Client: The target is a Sel1 repeat family protein from Nitrospina sp., and the site lies mostly on its helices. My binder is an antibody Fv.

Target: MLASAPVYADDFQDGQNAYRRGEYRVAFEKFKSLAQEGNPQAQWLLSGLYARGMGVARDYVEALMWSAIAGANGVEIAIIGRDMLQKQMAPNQVNDAYKQAREWMKEFNKN

Starting design: VH: QVQLQQPGAELVQPGTSVRLSCKASGYTFTDYHMHWVKQRPGQGLEWIGEIDPEDDEINYNEKFKTKATLTVDKSSSTAYMQLSSLTSEDSAVYYCTRIKRGGLYFDYWGQGTLVTVSA VL: DIQMTQSPASLSASVGETVTITCRASGNIYFDLAWYQQKQGKSPQLLVYNAIVLADGVPSRFSGSESGTQYSLKINSLQPEDFGSYYCQHHGIFLATFGSGTKLELK

A model of the two together, with the target as the first chain:
Amino acid sequence: MLASAPVYADDFQDGQNAYRRGEYRVAFEKFKSLAQEGNPQAQWLLSGLYARGMGVARDYVEALMWSAIAGANGVEIAIIGRDMLQKQMAPNQVNDAYKQAREWMKEFNKN
Amino acid sequence: QVQLQQPGAELVQPGTSVRLSCKASGYTFTDYHMHWVKQRPGQGLEWIGEIDPEDDEINYNEKFKTKATLTVDKSSSTAYMQLSSLTSEDSAVYYCTRIKRGGLYFDYWGQGTLVTVSA
Amino acid sequence: DIQMTQSPASLSASVGETVTITCRASGNIYFDLAWYQQKQGKSPQLLVYNAIVLADGVPSRFSGSESGTQYSLKINSLQPEDFGSYYCQHHGIFLATFGSGTKLELK
Repeated sequence: MLASAPVYADDFQDGQNAYRRGEYRVAFEKFKSLAQEGNPQAQWLLSGLYARGMGVARDYVEALMWSAIAGANGVEIAIIGRDMLQKQMAPNQVNDAYKQAREWMKEFNKN
Repeated sequence: QVQLQQPGAELVQPGTSVRLSCKASGYTFTDYHMHWVKQRPGQGLEWIGEIDPEDDEINYNEKFKTKATLTVDKSSSTAYMQLSSLTSEDSAVYYCTRIKRGGLYFDYWGQGTLVTVSA
Repeated sequence: DIQMTQSPASLSASVGETVTITCRASGNIYFDLAWYQQKQGKSPQLLVYNAIVLADGVPSRFSGSESGTQYSLKINSLQPEDFGSYYCQHHGIFLATFGSGTKLELK
């Protein structure tokens, strides 16, 4: 029987290495992929990349969406980030982000 | 050669406003966010806020949200911070400093402007 | 907010000694920590970024390290030009947060 390490474990290391080297576009692509696969730490890091515009255009709606998902998955710092983000955003942007987060979590949980 | 030029000092009266300047040269102005940092005499560093010169988006430290107003002039590669309703607590050195777009650390600092609010 | 607890507040040392300054984050900040040196009467200058990476031109006697939520700046064999203040810094989503600083003084 061949058991491989979880795919996102190797890609997470690659994302961290890219981040450490200042290669933020590469880090963004790695963490985006891992976030979509349900990695909670990558969901938080992806939120930060969107909020700061690191390797991707700054987007507070995406940042709040991913911080809310990460917080729901138990990433404690993401709860702080979520609350700070929504204080800076218009109410319709906040509603948009939470709607997208709920829809994403529904789709993810069907598997 | 990267430079962030700030005037050395400003002497101002309580209750007035002052606009501090930070003229950037030696790099592409819009590739970096401009940040402002306060340091009272003998005290530590306190982050005020940042402005993205590409689209003028601003993030303030909540403590400074009503004290400071950040602007940029892309045509002169100059960042500004206006401090309003000055009190003695505003007497400090104010640094401009930059972070590369998408970065997390201040790689170059101006020499600072000493603001003295004299009663 | 992430708070940075820096220690010691002040430190006296002689030329040639090795010193360590620490900064503890109140939560997981991964690699998002930098160190700055501020000499008396001067602006801060970047020493270390991403917790462990020396900035260009910084002497190799400086090193950054991390263990969990604790971050350290070590200065081997102090030189006369190393005396001054040192600050750690974390950049959160909307906030940069500085540690309270360590004043390194000649004994």

Consultant: All structures and binding changes here are predictions, not measurements. Antibody residues carry HC or LC for heavy or light chain, and unprefixed residues are the target's. Numbering is sequential along each chain. Each mutant is built on and compared with the reference, the best design so far.

Client: What does HC N59S + HC G103A + LC Y30R do?

Consultant: Neither HC residue has a steady partner, while LC Tyr30 hydrogen-bonds to Gln41 and rests against Trp44 and Leu45. Predicted binding is reduced. No reliable pose emerges, but arginine may suit that hydrophobic patch poorly.

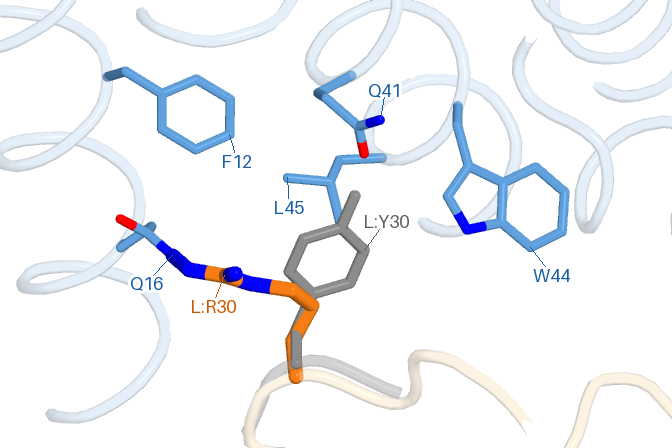
LC Y30R near Gln41, Trp44 and Leu45, with the old side chain gray, the new orange and target residues blue. Dashes in these pictures mark polar contacts in a single prediction; the text goes by what most predictions agree on, which may be fewer bonds.

Client: And LC F31M + LC I93K?

Consultant: LC Phe31 touches Gln16 and Arg20; LC Ile93 sits among Trp44, Ala51, Gly81 and Leu85. The modelled interaction gets much weaker. The new contacts are uncertain, though burying lysine's charge is plausibly costly.

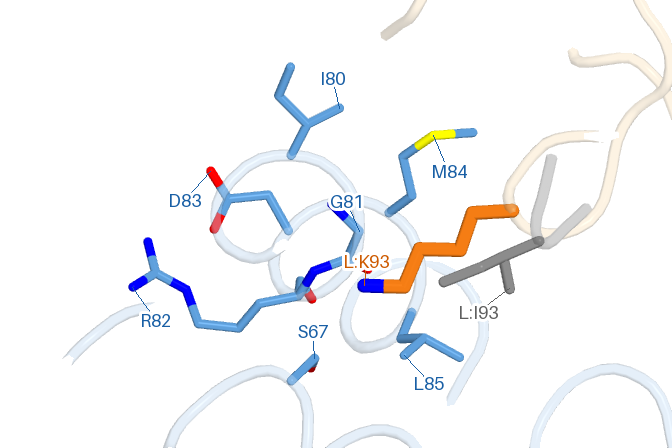
LC I93K overlaid on the earlier pose, near Gly81, Met84 and Leu85.

Client: What about HC D52Y + LC I93F?

Consultant: HC Asp52 forms a salt bridge with Arg58, and LC Ile93 occupies that nonpolar patch. The pair is predicted to diminish binding. Without a dependable structure, the removed charge and crowding by phenylalanine are both suspects.

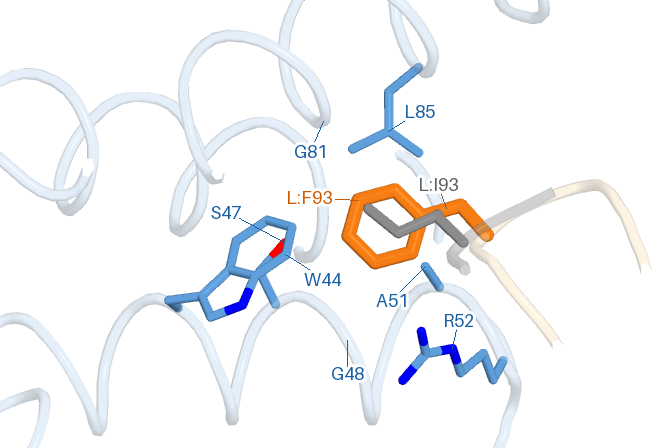
LC I93F beside Trp44, Ala51, Gly81 and Leu85.

Client: HC G103R + LC F31Y + LC I52R?

Consultant: HC Gly103 lacks a stable contact, LC Phe31 meets Gln16 and Arg20, and LC Ile52 also touches Arg20. Predicted binding is reduced. The geometry is unresolved, but added positive charge could repel Arg20.

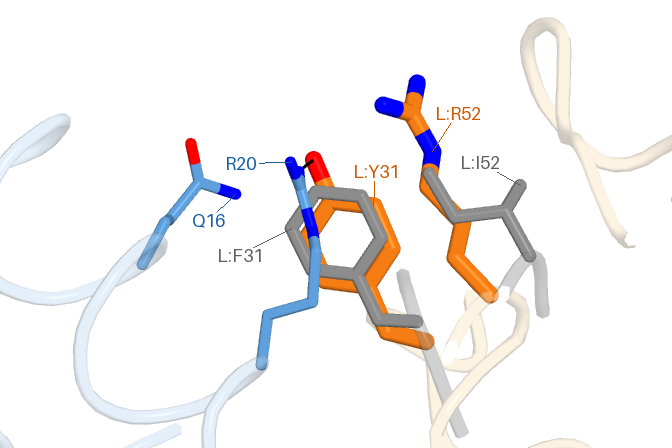
LC F31Y + LC I52R near Gln16 and Arg20.

Client: How does HC Y105F + LC I93V fare?

Consultant: HC Tyr105 has no consistent partner, whereas LC Ile93 reaches from Trp44 to Leu85. This mutant is predicted to weaken binding. Its placement is uncertain; the shorter valine may leave a gap.

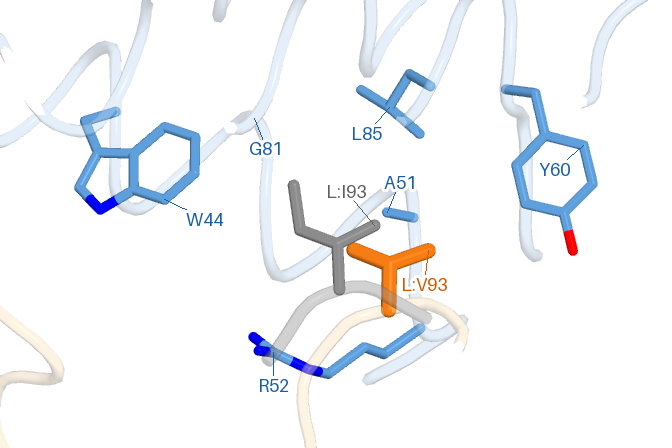
LC I93V among Trp44, Ala51, Gly81 and Leu85.

Client: And LC G92A + LC F94K?

Consultant: The LC Gly92 backbone hydrogen-bonds to Arg52, and LC Phe94 lies against Tyr60, Met84, Leu85 and Gln88. Predicted binding is greatly reduced. No trustworthy pose results, but lysine probably cannot replace the ring's broad packing.

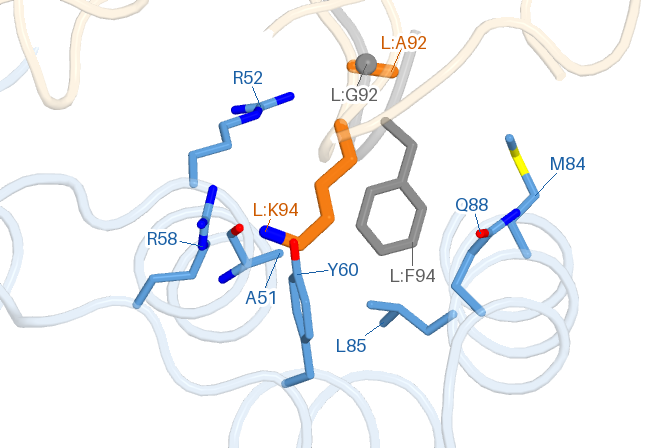
LC G92A + LC F94K overlaid on the earlier pose, near Arg52, Tyr60 and Met84.

Client: What of HC L104F + LC V53M?

Consultant: HC Leu104 contacts Tyr19, Arg52 and Met54, while LC Val53 grazes Arg20. The modelled interaction gets weaker, with no reliable contacts to explain why.

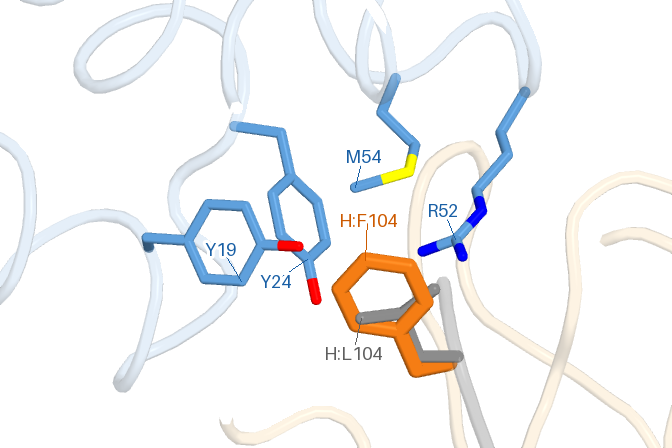
HC L104F near Tyr19, Tyr24, Arg52 and Met54.

Client: LC Y30F + LC D32E?

Consultant: LC Tyr30 hydrogen-bonds to Gln41; LC Asp32 hydrogen-bonds to Tyr19 and pairs with Arg52. These substitutions are predicted to diminish binding. The pose is unsettled, but removing a hydroxyl or lengthening the acid could disturb those polar contacts.

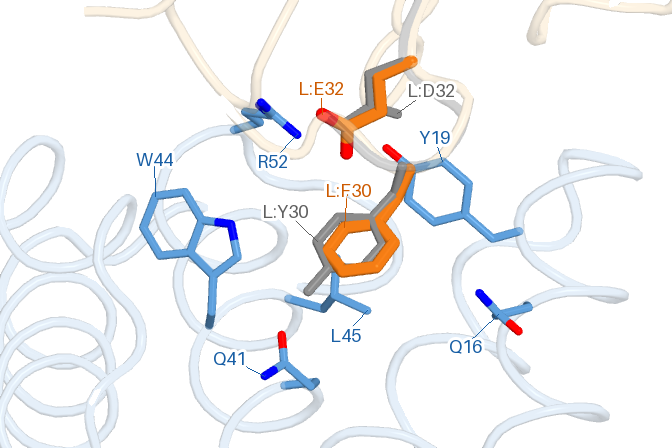
LC Y30F + LC D32E overlaid on the earlier pose, near Tyr19, Gln41 and Arg52.

Client: What about HC L104F + LC N28I?

Consultant: HC Leu104 sits by Tyr19, Arg52 and Met54, and LC Asn28 brushes Ile77. Predicted binding is reduced, without a clear pose. Both mutants carrying HC Phe104 lose ground, which casts suspicion on it, though neither isolates it.

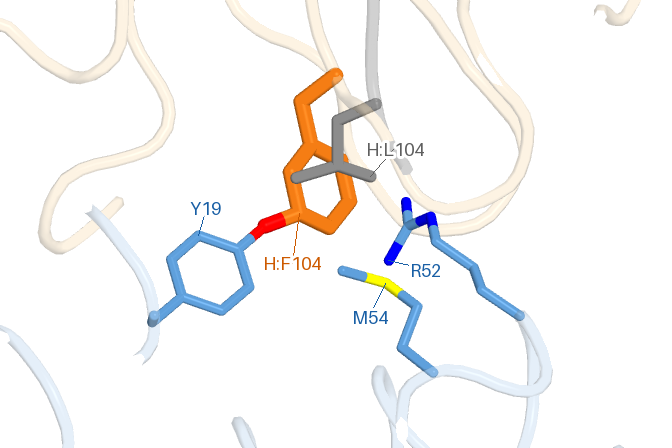
HC L104F beside Tyr19, Arg52 and Met54.

Client: And LC F31I + LC G92Y?

Consultant: LC Phe31 touches Gln16 and Arg20, and LC Gly92 bonds to Arg52 through its backbone. The pair is predicted to boost binding and becomes the reference. LC Ile31 meets Tyr19 and Arg20. LC Tyr92 lies across Trp44, Ile77, Ile80, Gly81 and Met84, hydrogen-bonding to the backbone of Ile77 and Gly81. Filling space that glycine leaves empty may outweigh the lost salt bridge between LC Asp32 and Arg52.

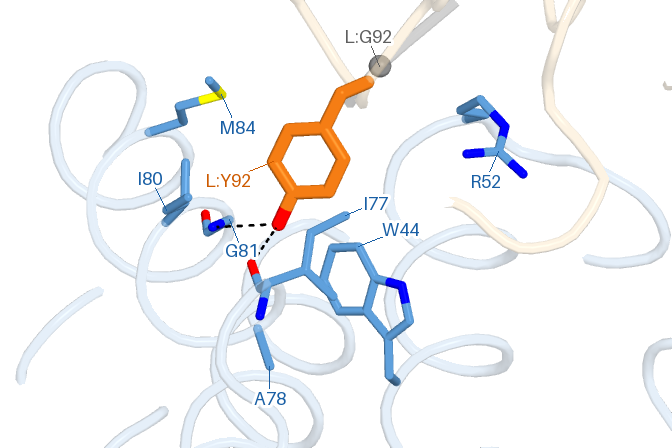
LC G92Y among Trp44, Ile77, Ile80, Gly81 and Met84.

Client: How about HC L104Y + LC Y30W + LC I52D?

Consultant: In this reference, HC Leu104 touches Arg52, LC Tyr30 meets Gln41, Trp44 and Leu45, and LC Ile52 rests on Arg20. The modelled interaction gets much stronger, so all three substitutions carry forward. LC Trp30 spans Gln16, Tyr19, Phe31, Trp44 and Leu45, hydrogen-bonding to Gln16. LC Asp52 forms a salt bridge with Arg20, and HC Tyr104 adds Met54. Elsewhere, HC Glu50 pairs with Arg52 and HC Asp52 with Arg58. Wider aromatic packing and complementary charges could both contribute.

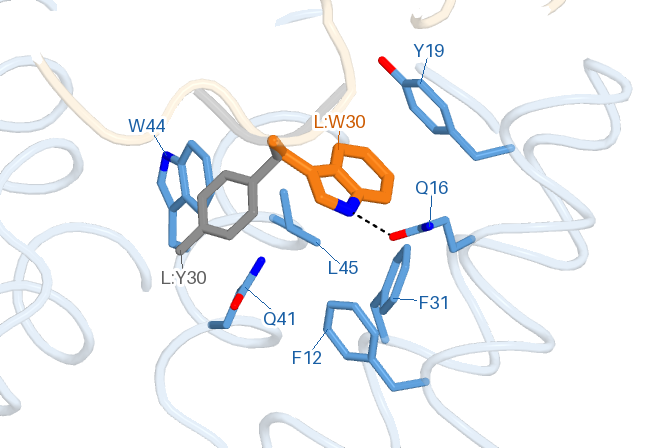
LC Y30W among Gln16, Tyr19, Phe31, Trp44 and Leu45.

Client: LC V53I + LC F94P?

Consultant: LC Val53 leans on Arg20, and LC Phe94 covers Tyr60, Met84, Leu85 and Gln88. Predicted binding is sharply reduced. The arrangement is uncertain, but proline removes the aromatic ring and may distort the loop.

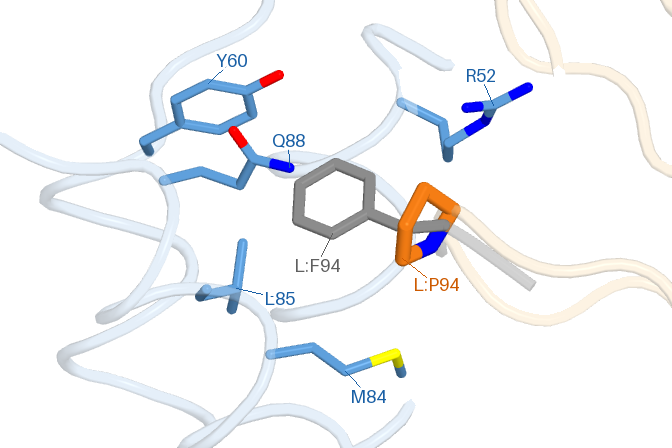
LC F94P overlaid on the earlier pose, near Tyr60, Met84, Leu85 and Gln88.

Client: What does LC W30L + LC D52K do?

Consultant: LC Trp30 fills the patch around Tyr19 and Trp44, while LC Asp52 pairs with Arg20. This is predicted to weaken binding greatly. With no dependable pose, I can only infer that leucine underfills the patch or lysine repels Arg20.

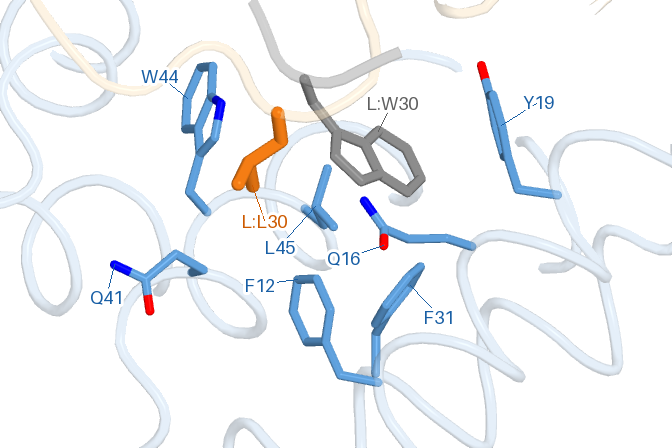
LC W30L near Gln16, Tyr19, Phe31 and Trp44.

Client: And HC Y104V + LC D52L?

Consultant: HC Tyr104 contacts Arg52 and Met54, and LC Asp52 has its bridge to Arg20. Predicted binding is essentially unchanged, and the reference stays. HC Val104 only skims Tyr19 and Arg52, while LC Leu52 still touches Arg20. Several salt bridges disappear, perhaps offset by new links to Arg52 from LC Asp32 and the HC Gly102 backbone.

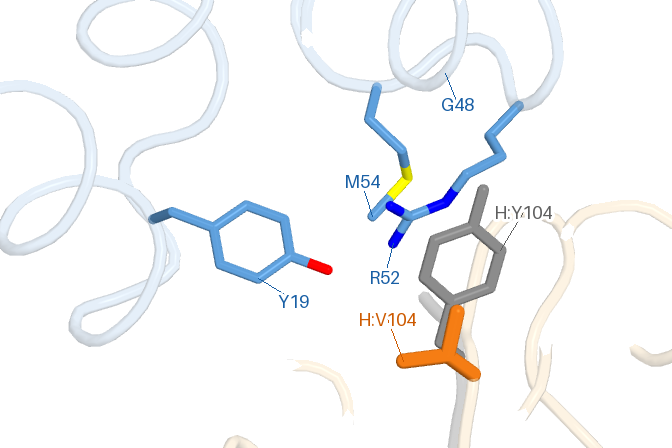
HC Y104V near Tyr19, Arg52 and Met54.

Client: What about LC Y92W + LC I93F?

Consultant: LC Tyr92 now hydrogen-bonds to Trp44 and also touches Ile77, Gly81 and Met84. LC Ile93 meets Ala51, Gly81 and Leu85, its backbone bonding to Arg52. The modelled interaction gets far weaker. Both new rings find contacts, including Trp44, but those hydrogen bonds vanish, as does the HC Glu50 bridge to Arg52. The added bulk may fit poorly.

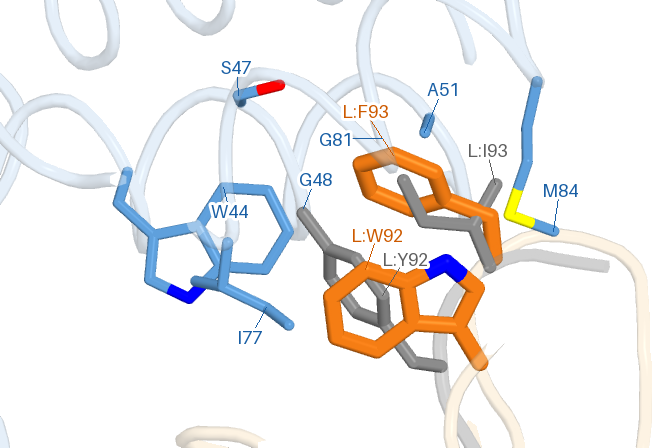
LC Y92W + LC I93F beside Trp44, Ala51, Ile77 and Met84.

Client: LC I29F + LC Y92H?

Consultant: LC Ile29 lightly contacts Trp44 and Ile77, both partners of LC Tyr92. The pair is predicted to diminish binding substantially. LC Phe29 rests on Ile77, and LC His92 keeps similar packing, bonding to the Ile77 and Gly81 backbone instead of Trp44. Local contacts hardly explain the drop, though lost HC contacts with Arg52, Arg58 and Tyr60 may matter.

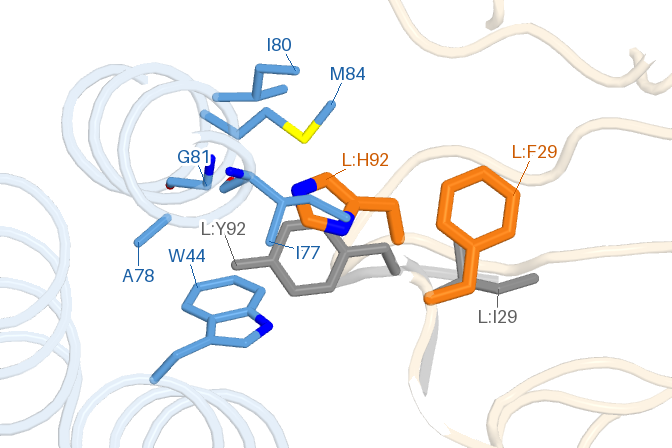
LC I29F + LC Y92H near Trp44, Ile77, Gly81 and Met84.

Client: And HC Y104L + LC I93L?

Consultant: HC Tyr104 touches Arg52 and Met54; LC Ile93 contacts Ala51, Arg52, Gly81 and Leu85. Predicted binding is improved, making this the reference. HC Leu104 keeps Arg52, and LC Leu93 settles against Gly81, Met84 and Leu85. The HC Gly102 backbone gains a bond to Arg52, while HC salt bridges to Arg52 and Arg58 are lost. Leucine's shape may suit the helix around Met84 better, but neither substitution is isolated.

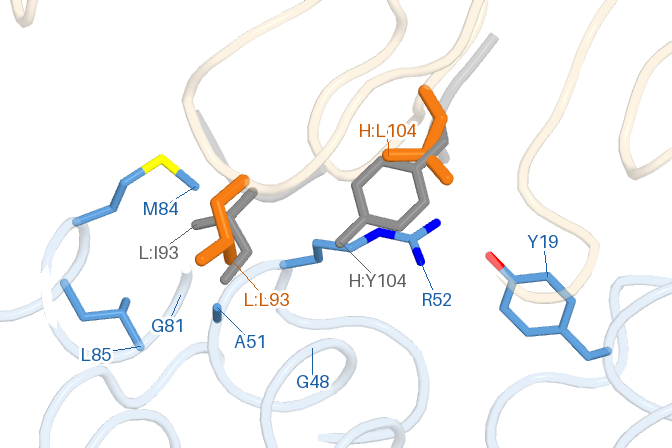
HC Y104L + LC I93L near Arg52, Gly81, Met84 and Leu85.

Client: How does LC D52Y + LC L95F fare?

Consultant: LC Asp52 pairs with Arg20, and LC Leu95 rests on Met84. Predicted binding is greatly reduced. LC Tyr52 touches Arg20 without a salt bridge, LC Phe95 scarcely reaches Met84, and neighboring contacts with Arg20 and Trp44 fall away. Since LC Leu52 is tolerated in another mutant, bulk seems a likelier cause than lost charge alone.

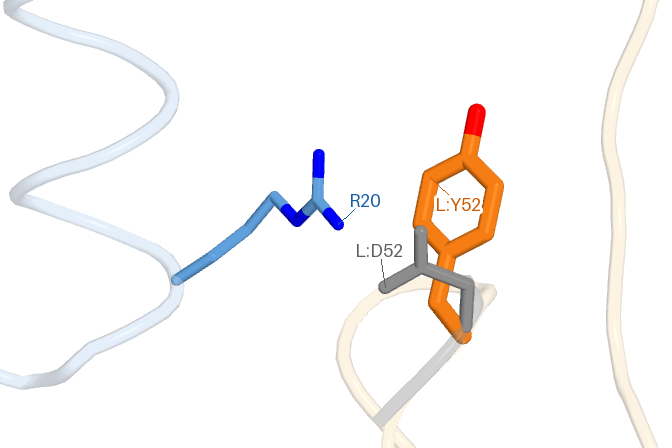
LC D52Y beside Arg20.

Client: Which design is best overall?

Consultant: The current reference, which is the start plus LC Y30W + LC F31I + LC I52D + LC G92Y + LC I93L, with HC Leu104 restored. Together these are predicted to strengthen binding greatly.

Final design: VH: QVQLQQPGAELVQPGTSVRLSCKASGYTFTDYHMHWVKQRPGQGLEWIGEIDPEDDEINYNEKFKTKATLTVDKSSSTAYMQLSSLTSEDSAVYYCTRIKRGGLYFDYWGQGTLVTVSA VL: DIQMTQSPASLSASVGETVTITCRASGNIWIDLAWYQQKQGKSPQLLVYNADVLADGVPSRFSGSESGTQYSLKINSLQPEDFGSYYCQHHYLFLATFGSGTKLELK

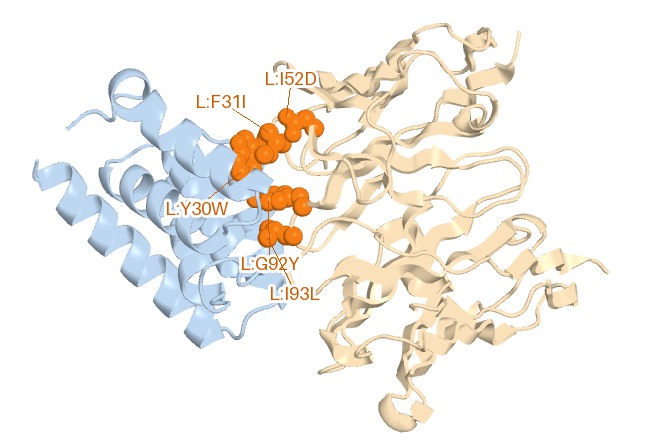
The final complex, with the target pale blue, the binder pale orange and side chains differing from the start as orange spheres.

Client: So what does this target want from a binder?

Consultant: The predictions favor an interface carried mainly by LC loops: tryptophan at LC 30 against Tyr19, Phe31 and Trp44, and tyrosine at LC 92, both packing and hydrogen-bonding between Trp44 and Ile77. Hydrophobic LC Leu93, LC Phe94 and LC Leu95 cover the surface around Met84. Near Arg20, they favor LC Ile31 and an acid at LC 52, although leucine there appears tolerable. HC 104 accepts several side chains, and the HC salt bridges seem dispensable.

They disfavor positive charge at LC 30, 52, 93 or 94, loss of the aromatic ring at LC 30 or 94, and phenylalanine at LC 93 or HC 104. Because every mutant combines substitutions, these individual preferences remain inferences.